An isoleucine near the target's C terminus lies at the center of this site, on a strand met by both chains of an antibody Fv. The target is a peptidase S24/S26A/S26B/S26C domain-containing protein from Bacillota. All structures and binding changes here are computed, with nothing measured in the lab.

Target sequence: MNYDYEGKENAITAEHLKNGEVCKVIGFGQSMSPILKSGQPVICEPVTEETDLKKNDIVLCKVKGKYYLHKISAIKNGVSYQISNNHGHVNGTISRNNIYGKVIEIL

Starting Fv: VH: QVQLVQSGAEVKKPGASVKVSCKASGYDFQTRNVHWVRQAPGQGLEWMGWIFAYYGRANYAQKVQGRVTMTADTSTSTAYMDLRSLRSDDTAVYYCARTLDDLALDVWGQGTTVTVSS VL: DIVMTQTPLSLSVTPGQPASISCKSSQSLLDYLGQNKLYWYLQKPGQPPQLLIYEASKRASGVPDRFSGSGSGTDFTLKISRVEAEDVGIYYCMQLLRQRATFGQGTKVEIK

A model of the two together, with the target as the first chain:
């Protein structure tokens, strides 16, 4: 899926997650196929300091000013998270502060 | 048709462990959480936790934290609940149930009776 | 955890008469989209629970229209407009607001 939207709705969802809310997130495109289909909703729990983030977790995050619903492809030194789509394209490496939600159910 | 089929009844002694299976069919097992809910004789429903098969990781109710392990085998579409250090008050019917969209726990397994007695 | 309190715990009803079950939560069950994460189940004798009502007021597939759910936030009601013999069992409310379920104590419904 290409979740590369700078839309107002993604920023609003990130704010709800920061406030502790479990959120429904919808992405579009083929960048996360076959695990996420275009328009397929997911449920995200908030990411906090206690959240256990691991390789292959699918997260709502912000990389270089853009929001992505993509996977953690690597964790570097326990503090940096490489974000990529499901086809090997790396979006970038971010800190936990830019990871807002962790997918806990695919609808 | 969506089905959850559970393993058969178990009789255990205190201190033992039990592993209950829940085989799913009729849907994409990886994309749904499977919840475990138990019911002691004459008592209400008690949620134990869920597993998300895509990650292979679980979230547990506080009361059973530390004694339960929930796993999933995506190759057989089977979820497992392993409860250790059994006590007599773990005697219950154990159910698995999946979630679907806004419906929550829409399909339940038939239940597995676990009896813990000395 | 969110505490779910049902009243009454037992209900004896003349066939064809209405029944009403209350469920109260210790905190609001409204999510950020304004949906109530409240569910009603019926457990008939010897059977697993079956879903009747989802999101407080929506009937699950195949559930007769004599079952209706209402309420919002912390106070919810299940109504059966005309109780039939097949409606006997234990009714549970359940919340799933933060993906950590809790159930009410159950309401046993019997025909007298």
């Amino acid at each position: 899926m290409n979740y590369d939207y700078e839309g107002k709705e993604n920023a609003i969802t990130a704010e709800h997650l920061k406030n502790g809310e479990v959120c429904k997130v919808i992405g579009f495109g083929q960048s996360m196929s076959p695990i996420l289909k275009s328009g397929q909703p997911v449920i995200c729990e908030p990411v906090t300091e206690e959240t256990d983030l691991k390789k292959n977790d699918i997260v709502l995050c912000k990389v270089k000013g853009k929001y992505y619903l993509h996977k953690i492809s690597a964790i570097k030194n326990g503090v940096s998270y490489q974000i990529s789509n499901n086809h090997g394209h790396v979006n970038g490496t971010i800190s936990r502060n830019n990871i807002y939600g962790k997918v806990i159910e695919i609808l | 048709q969506v089905q959850l089929v559970q393993s058969g009844a178990e009789v255990k002694k205190p201190g033992a462990s039990v592993k209950v299976s829940c085989k799913a069919s009729g849907y994409d097992f990886q994309t749904r959480n499977v919840h475990w809910v138990r019911q002691a004789p004459g008592q209400g429903l008690e949620w134990m936790g869920w597993i998300f098969a895509y990650y292979g990781r679980a979230n547990y109710a506080q009361k059973v934290q530390g004694r339960v392990t929930m796993t999933a085998d995506t190759s057989t579409s089977t979820a497992y609940m392993d409860l250790r250090s059994l006590r007599s008050d773990d005697t219950a019917v154990y159910y698995c149930a999946r979630t679907l969209d806004d419906l929550a726990l829409d399909v339940w397994g038939q239940g597995t009776t676990v009896t813990v007695s000395s | 955890d969110i505490v779910m309190t049902q009243t009454p715990l037992s209900l004896s009803v003349t066939p064809g008469q209405p029944a009403s079950i209350s469920c109260k939560s210790s905190q609001s069950l409204l999510d950020y989209l304004g949906q109530n994460k409240l569910y009603w189940y019926l457990q008939k004798p010897g059977q697993p629970p079956q879903l009747l009502i989802y999101e407080a007021s929506k009937r699950a597939s195949g559930v007769p229209d004599r079952f209706s759910g209402s309420g919002s936030g912390t106070d919810f009601t299940l109504k059966i407009s005309r109780v039939e013999a097949e409606d006997v069992g234990i009714y549970y409310c359940m919340q799933l607001l933060r993906q950590r379920a809790t159930f009410g104590q159950g309401t046993k419904v019997e025909i007298k």

Numbering is sequential along each chain, making that isoleucine target I104. Antibody residues are marked heavy or light. Each step modifies the template, the best design so far.

## Step 1: Heavy 50

Problem: Heavy W50, in CDR-H2, rests against target I104. How does heavy W50Y fare?

Solution: Predicted affinity falls, so the template stays. No reliable pose emerges, but tyrosine's smaller ring may cover the isoleucine less well.

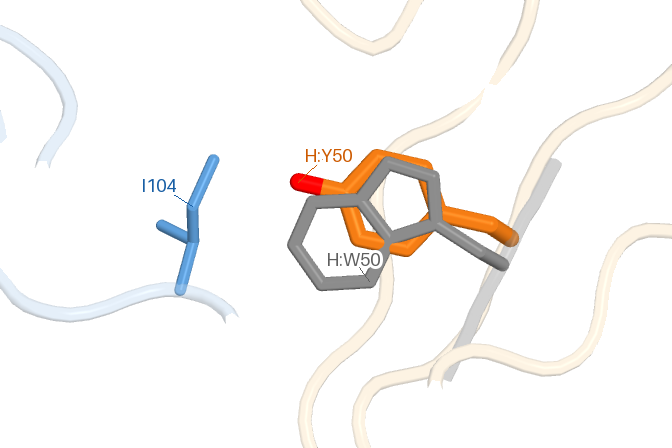
Heavy W50Y beside target I104, with the old side chain gray, the new one orange and the target blue. Each close-up shows one of several predicted models, with close polar atoms joined by dashes; the description keeps to bonds found in a majority of the models.

## Step 2: Heavy 55 and 102

Problem: Heavy Y55 (CDR-H2) touches target D57, K102 and V103 and hydrogen-bonds to the target backbone at I58 and V103. Heavy D102 (CDR-H3) forms a salt bridge with target K24. What follows from heavy Y55N + D102L?

Solution: This is a far better predicted binder and becomes the template. Heavy N55 hydrogen-bonds to target D57, while heavy L102 has no consistent partner here. Heavy R57 leaves target D57 and the like-charged K54 to pair with target E45. Heavy Y54 gains a hydrogen bond to the target N56 backbone, and heavy L103 meets target I43. The loops may settle into a better charge arrangement, though neither replacement can be credited alone.

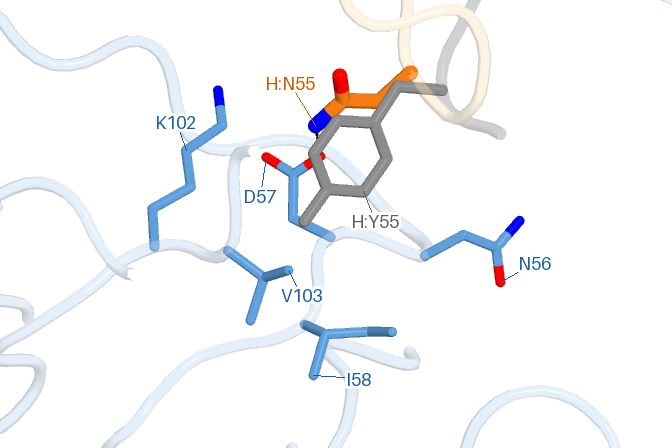
Heavy Y55N with target N56, D57, I58, K102 and V103.

## Step 3: Heavy 99 and light 30

Problem: Heavy T99 (CDR-H3) hydrogen-bonds to target E105, while light L30 (CDR-L1) makes no lasting contact. What does heavy T99S + light L30V do?

Solution: Predicted affinity rises, and both replacements carry forward. Serine keeps the hydroxyl and the bond, and valine stays off the target. Packing is lost between heavy L103 and target I43, and between light Q99 and target I104, so the contacts do not explain the gain.

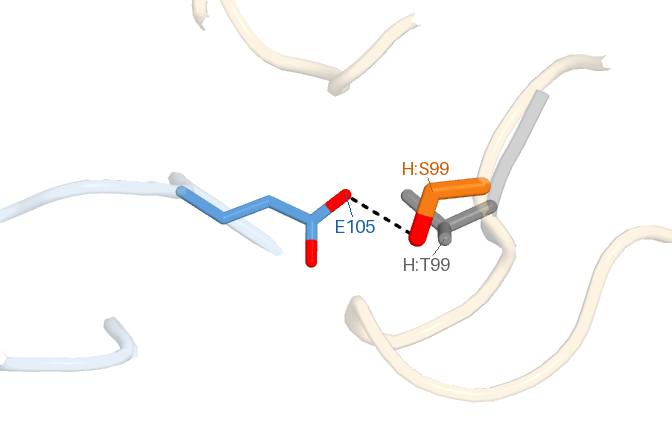
Heavy T99S beside target E105.

## Step 4: Light 35

Problem: Light Q35, in CDR-L1, has no regular target partner. How does light Q35N compare?

Solution: Predicted affinity is essentially unchanged, and the template keeps glutamine. The shorter amide also finds no partner, which probably explains the indifference.

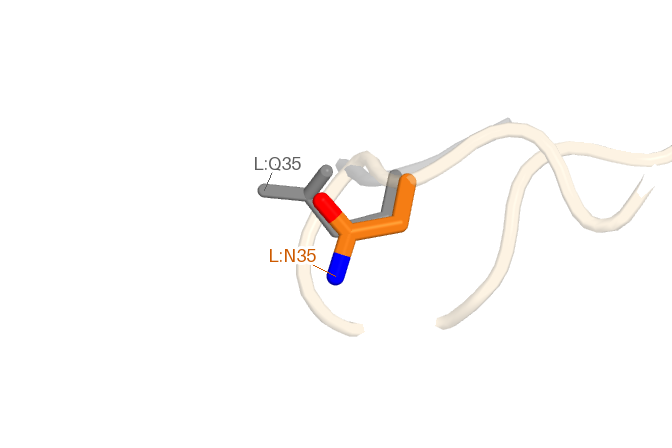
Light Q35N, with no target residue near enough to draw.

## Step 5: Heavy 55 and light 32

Problem: Heavy N55 hydrogen-bonds to target D57. Light Y32 (CDR-L1) lies against target H16, E21 and C23 and hydrogen-bonds to the target K24 backbone. What about heavy N55H + light Y32D?

Solution: The pair is strongly disfavored by the calculation and is dropped. Its placement is uncertain. Aspartate may forfeit ring packing and repel target E21, but histidine could also contribute.

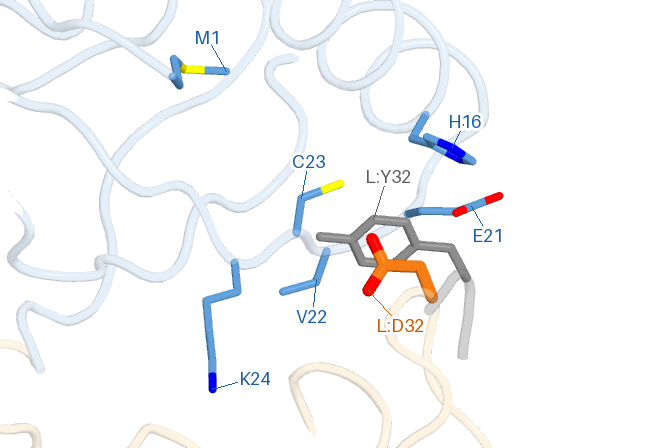
Light Y32D among target H16, E21, V22, C23 and K24.

## Step 6: Heavy 55 and 102

Problem: Heavy N55 bonds to target D57. In the current template, heavy L102 touches target I43, and its backbone hydrogen-bonds to target E105. How does heavy N55I + L102R fare?

Solution: It is much less likely to bind, by the model, and the template stands. No dependable pose results. Isoleucine cannot supply asparagine's hydrogen bond, and arginine may suit the nonpolar target I43 poorly.

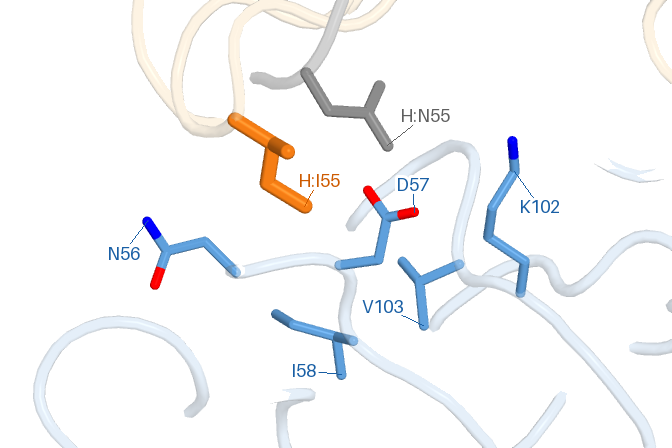
Heavy N55I with target N56, D57, I58, K102 and V103.

## Step 7: Heavy 31 and 101

Problem: Heavy T31 (CDR-H1) touches target I106, and their backbones share a hydrogen bond. Heavy D101 (CDR-H3) now forms a salt bridge with target K24. What does heavy T31I + D101I do?

Solution: Predicted affinity falls sharply, and neither is kept. The model cannot place this variant with confidence. Losing the charge opposite target K24 is a plausible cause, though not an isolated one.

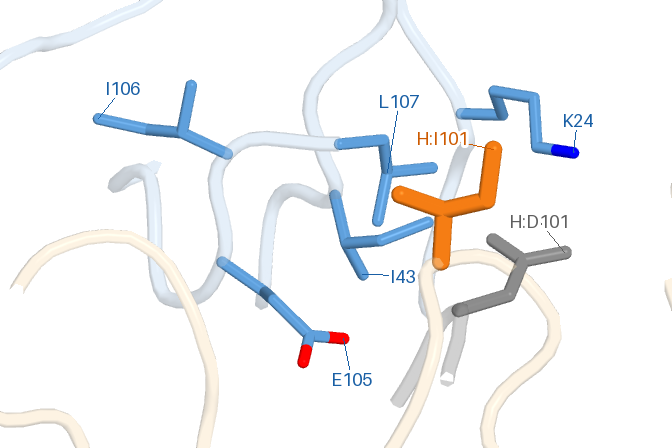
Heavy D101I, laid onto the template's pose, near target K24, I43 and E105.

## Step 8: Heavy 52 and 57

Problem: In CDR-H2, heavy F52 spans target V103 through I106, while heavy R57 pairs with target E45 near the like-charged target K102. How does heavy F52V + R57K compare?

Solution: It is a far poorer predicted binder and is set aside. The pose is unresolved. Valine probably covers too little of the strand, and lysine, though still positive, may miss arginine's bonding geometry.

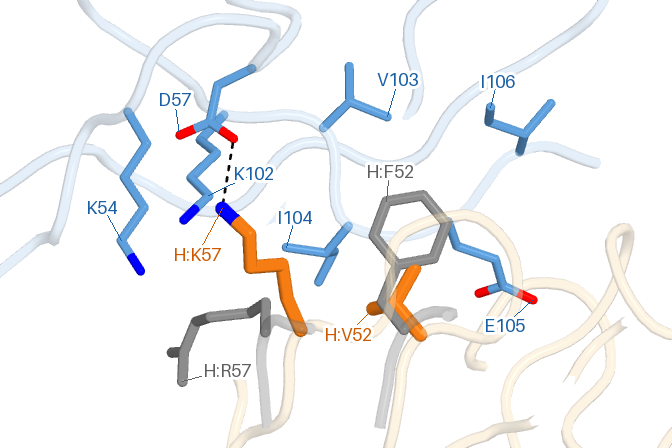
Heavy F52V + R57K with target K54, D57 and K102 through I106.

## Step 9: Heavy 32 and 54

Problem: Heavy R32 (CDR-H1) leans on target L107. Heavy Y54 (CDR-H2) touches target N56 and I58, hydrogen-bonding to the former's backbone. What follows from heavy R32Y + Y54T?

Solution: The calculation strongly disfavors it, leaving the template unchanged. No trustworthy contacts are available, but threonine may be too short to reach, and a rigid ring may substitute badly for flexible arginine.

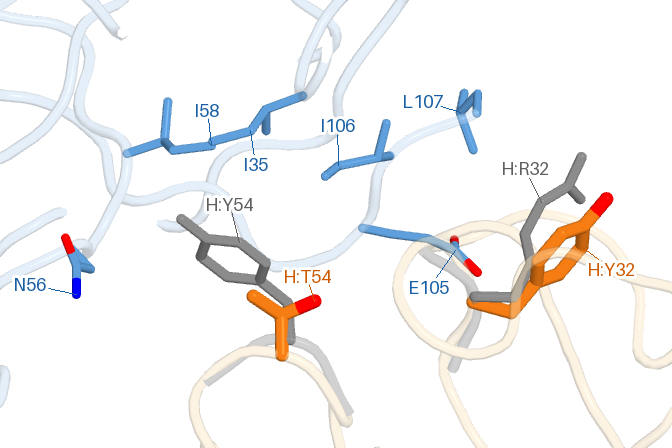
Heavy R32Y + Y54T, laid onto the template's pose, near target I35, N56, I58 and L107.

## Step 10: Heavy 54

Problem: Heavy Y54G removes the side chain that meets target N56 and I58. What happens?

Solution: Predicted affinity falls steeply, so tyrosine stays. Glycine holds no target contact, heavy N33 loses target E105, and heavy N55 switches from target D57 to the target V103 backbone. The ring appears to steady neighboring contacts as well as making its own.

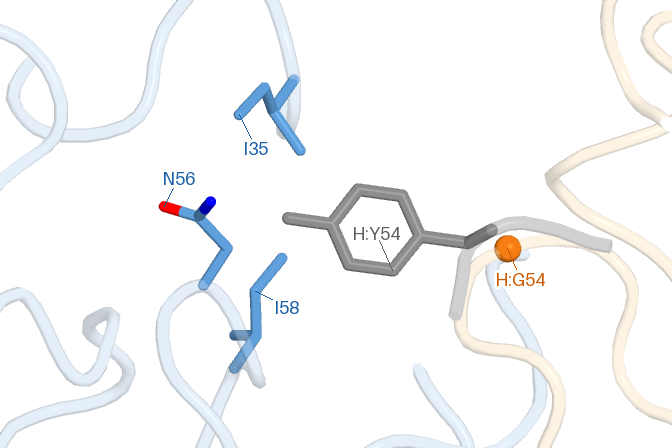
Heavy Y54G with target I35, N56 and I58.

## Step 11: Heavy 50 and 54

Problem: Heavy W50 covers target I104, and heavy Y54 meets target N56 and I58. How does heavy W50M + Y54L fare?

Solution: By the model, it is far less likely to bind, and both rings are retained. No clear pose forms. Hydrophobic character alone seems insufficient at one or both positions: neither new side chain is flat, and leucine lacks a hydroxyl.

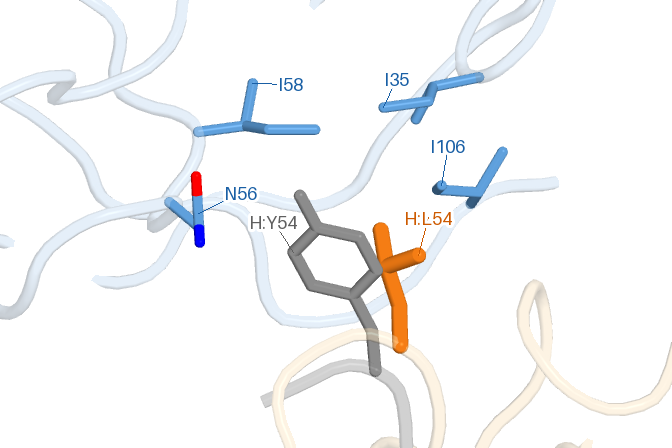
Heavy Y54L with target I35, N56, I58 and I106.

## Step 12: Heavy 32 and 57

Problem: Heavy R32 touches target L107, and heavy R57 pairs with target E45. What does heavy R32G + R57P do?

Solution: The result is a much poorer predicted binder, which is discarded. Its position is unsettled. Besides removing both charges, glycine and proline may alter the loops' shapes.

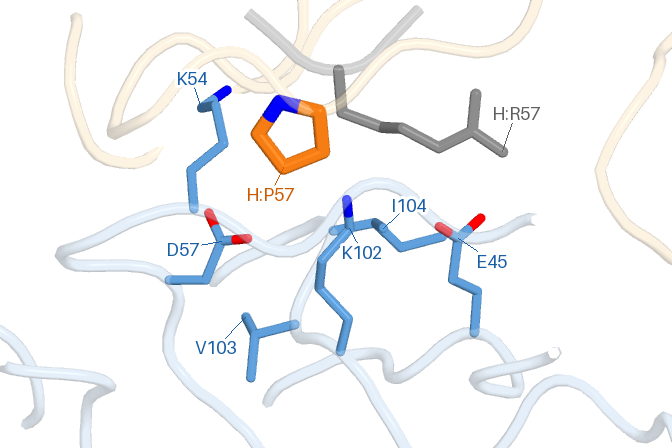
Heavy R57P near target E45, K54, D57 and K102.

## Step 13: Heavy 33 and 55

Problem: Heavy N33 (CDR-H1) hydrogen-bonds to the target I104 backbone and, through its own backbone, to target E105. Heavy N55 bonds to target D57. What about heavy N33F + N55H?

Solution: Predicted affinity falls a long way, and the template holds. The model offers no firm pose. Bulkier rings may disrupt the close polar contacts these small amides make, though their separate effects are unknown.

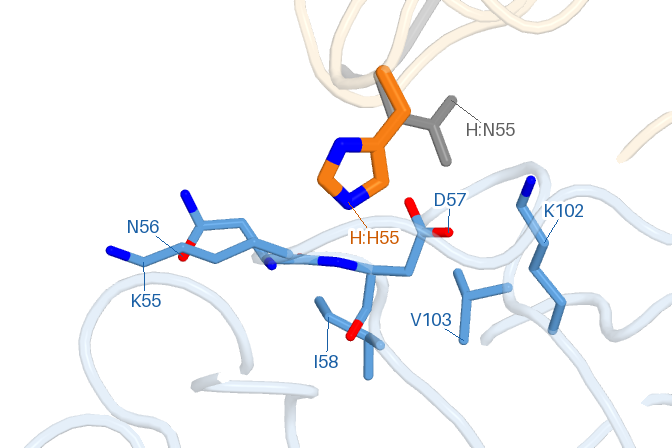
Heavy N55H, laid onto the template's pose, near target N56, D57, I58 and V103.

## Step 14: Light 96

Problem: Light L96, in CDR-L3, makes no persistent target contact. How does light L96G compare?

Solution: It is favored by the calculation and becomes the template. Glycine has no target partner either, but heavy L102 and light Q99 now reach target I104, and heavy R32 touches target E105. Removing bulk may let nearby loops close around the strand.

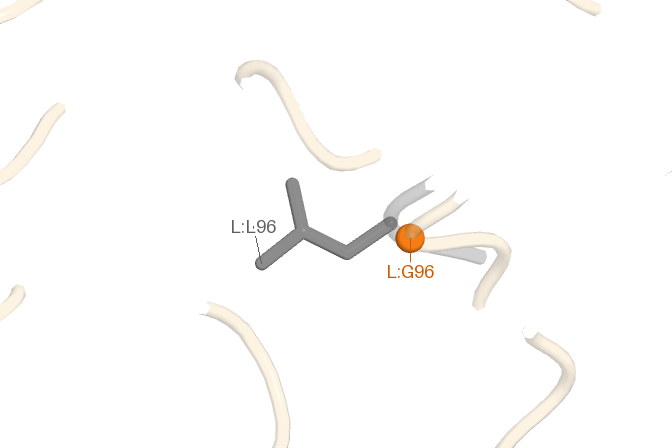
Light L96G, with no target residue close enough to show.

## Step 15: Heavy 57 and light 32

Problem: Heavy R57 pairs with target E45, while light Y32 engages target H16, E21, C23 and K24. What follows from heavy R57M + light Y32T?

Solution: This far poorer predicted binder is not kept. Methionine touches target I104 but forms no salt bridge, and threonine retains only target E21. Either loss could account for the decline.

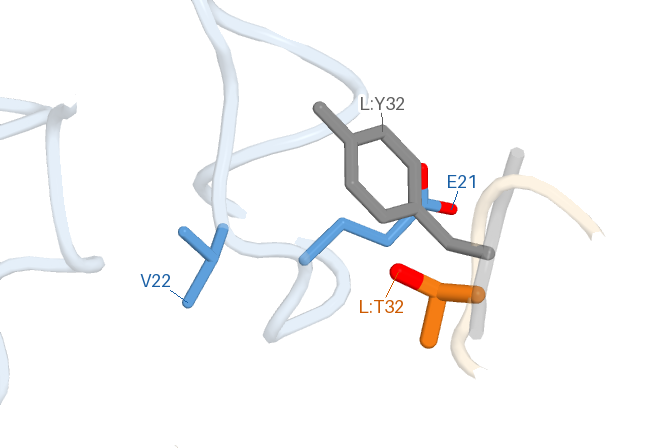
Light Y32T beside target E21 and V22, with the old binder laid onto the new pose.

## Step 16: Heavy 52

Problem: Heavy F52 lies along target V103 through I106. What does heavy F52L do?

Solution: Predicted affinity falls greatly, so phenylalanine remains. Leucine reaches only target I104. Heavy T31 loses its backbone bond to target I106, and heavy R32 no longer packs against target E105 or L107. The broad ring probably helps seat CDR-H1 along the strand.

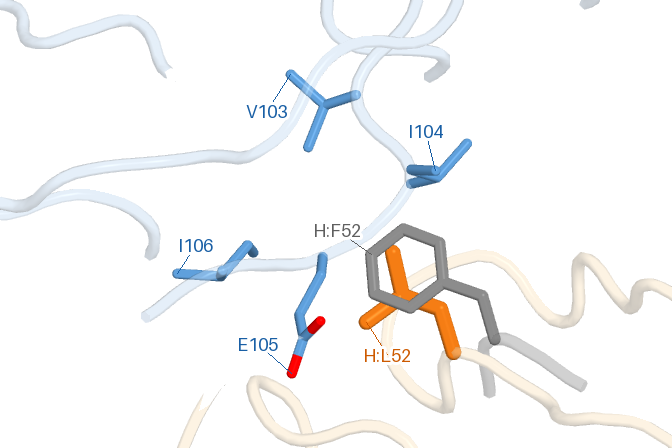
Heavy F52L against target V103 through I106.

## Step 17: Heavy 50 and 52

Problem: Heavy W50 and F52 both touch target I104, with the latter also covering target V103, E105 and I106. How does heavy W50M + F52V fare?

Solution: It is heavily disfavored by the calculation, and the template stays. Methionine makes no stable contact, and valine keeps only target I104. The pose shifts, with heavy Y54 reaching target V103 and heavy T31 losing its backbone bond. The smaller side chains likely fail to hold the strand in place.

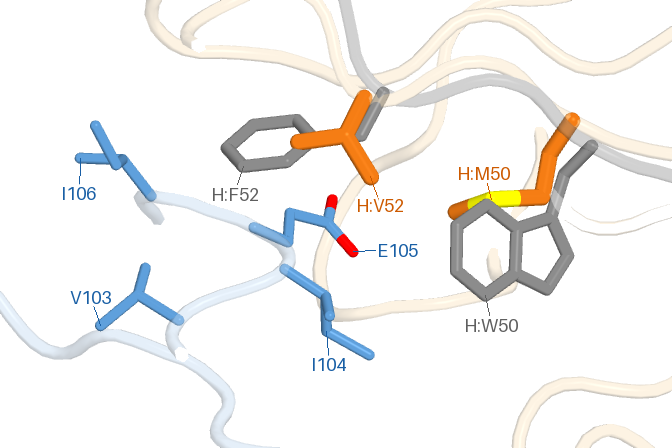
Heavy W50M + F52V with target V103 through I106.

## What this target wants

The best design comes from step 14 and is a far better predicted binder than the start. It carries heavy Y55N + T99S + D102L and light L30V + L96G.

Final Fv: VH: QVQLVQSGAEVKKPGASVKVSCKASGYDFQTRNVHWVRQAPGQGLEWMGWIFAYNGRANYAQKVQGRVTMTADTSTSTAYMDLRSLRSDDTAVYYCARSLDLLALDVWGQGTTVTVSS VL: DIVMTQTPLSLSVTPGQPASISCKSSQSLVDYLGQNKLYWYLQKPGQPPQLLIYEASKRASGVPDRFSGSGSGTDFTLKISRVEAEDVGIYYCMQGLRQRATFGQGTKVEIK

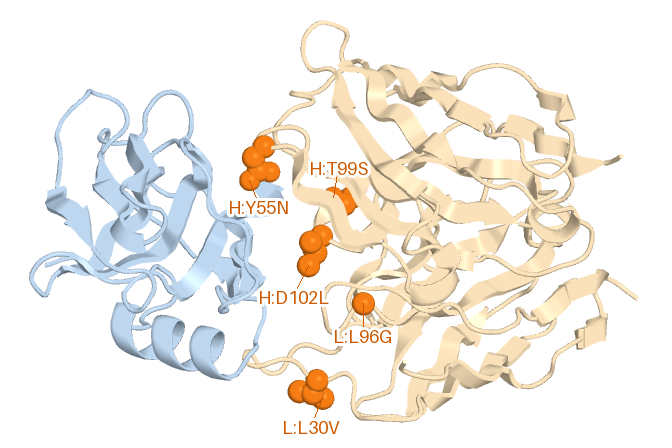
The final complex, with the target pale blue, the binder pale orange and side chains that differ from the start as orange spheres.

The predictions favor aromatic cover on and beside the target's C-terminal strand: heavy W50 on target I104, heavy F52 along target V103 through I106, and heavy Y54 against target I35, N56 and I58. Single replacements support each of these. Heavy T31, R32 and N33 add hydrogen bonds to the strand's backbone.

Around this core, the evidence comes from paired replacements. The favored designs place a small amide at heavy 55 facing target D57, arginine at heavy 57 opposite target E45, and aspartate at heavy 101 opposite target K24. They also have a small hydroxyl side chain at heavy 99 for target E105, leucine at heavy 102 against target I43 and I104, and tyrosine at light 32 beside target H16 and C23.

Trimming bulk can raise predicted affinity without direct contact, as glycine at light 96 shows. The predictions argue against shrinking the core rings and, less directly, against removing the paired charges or putting bulky side chains at heavy 33 and 55.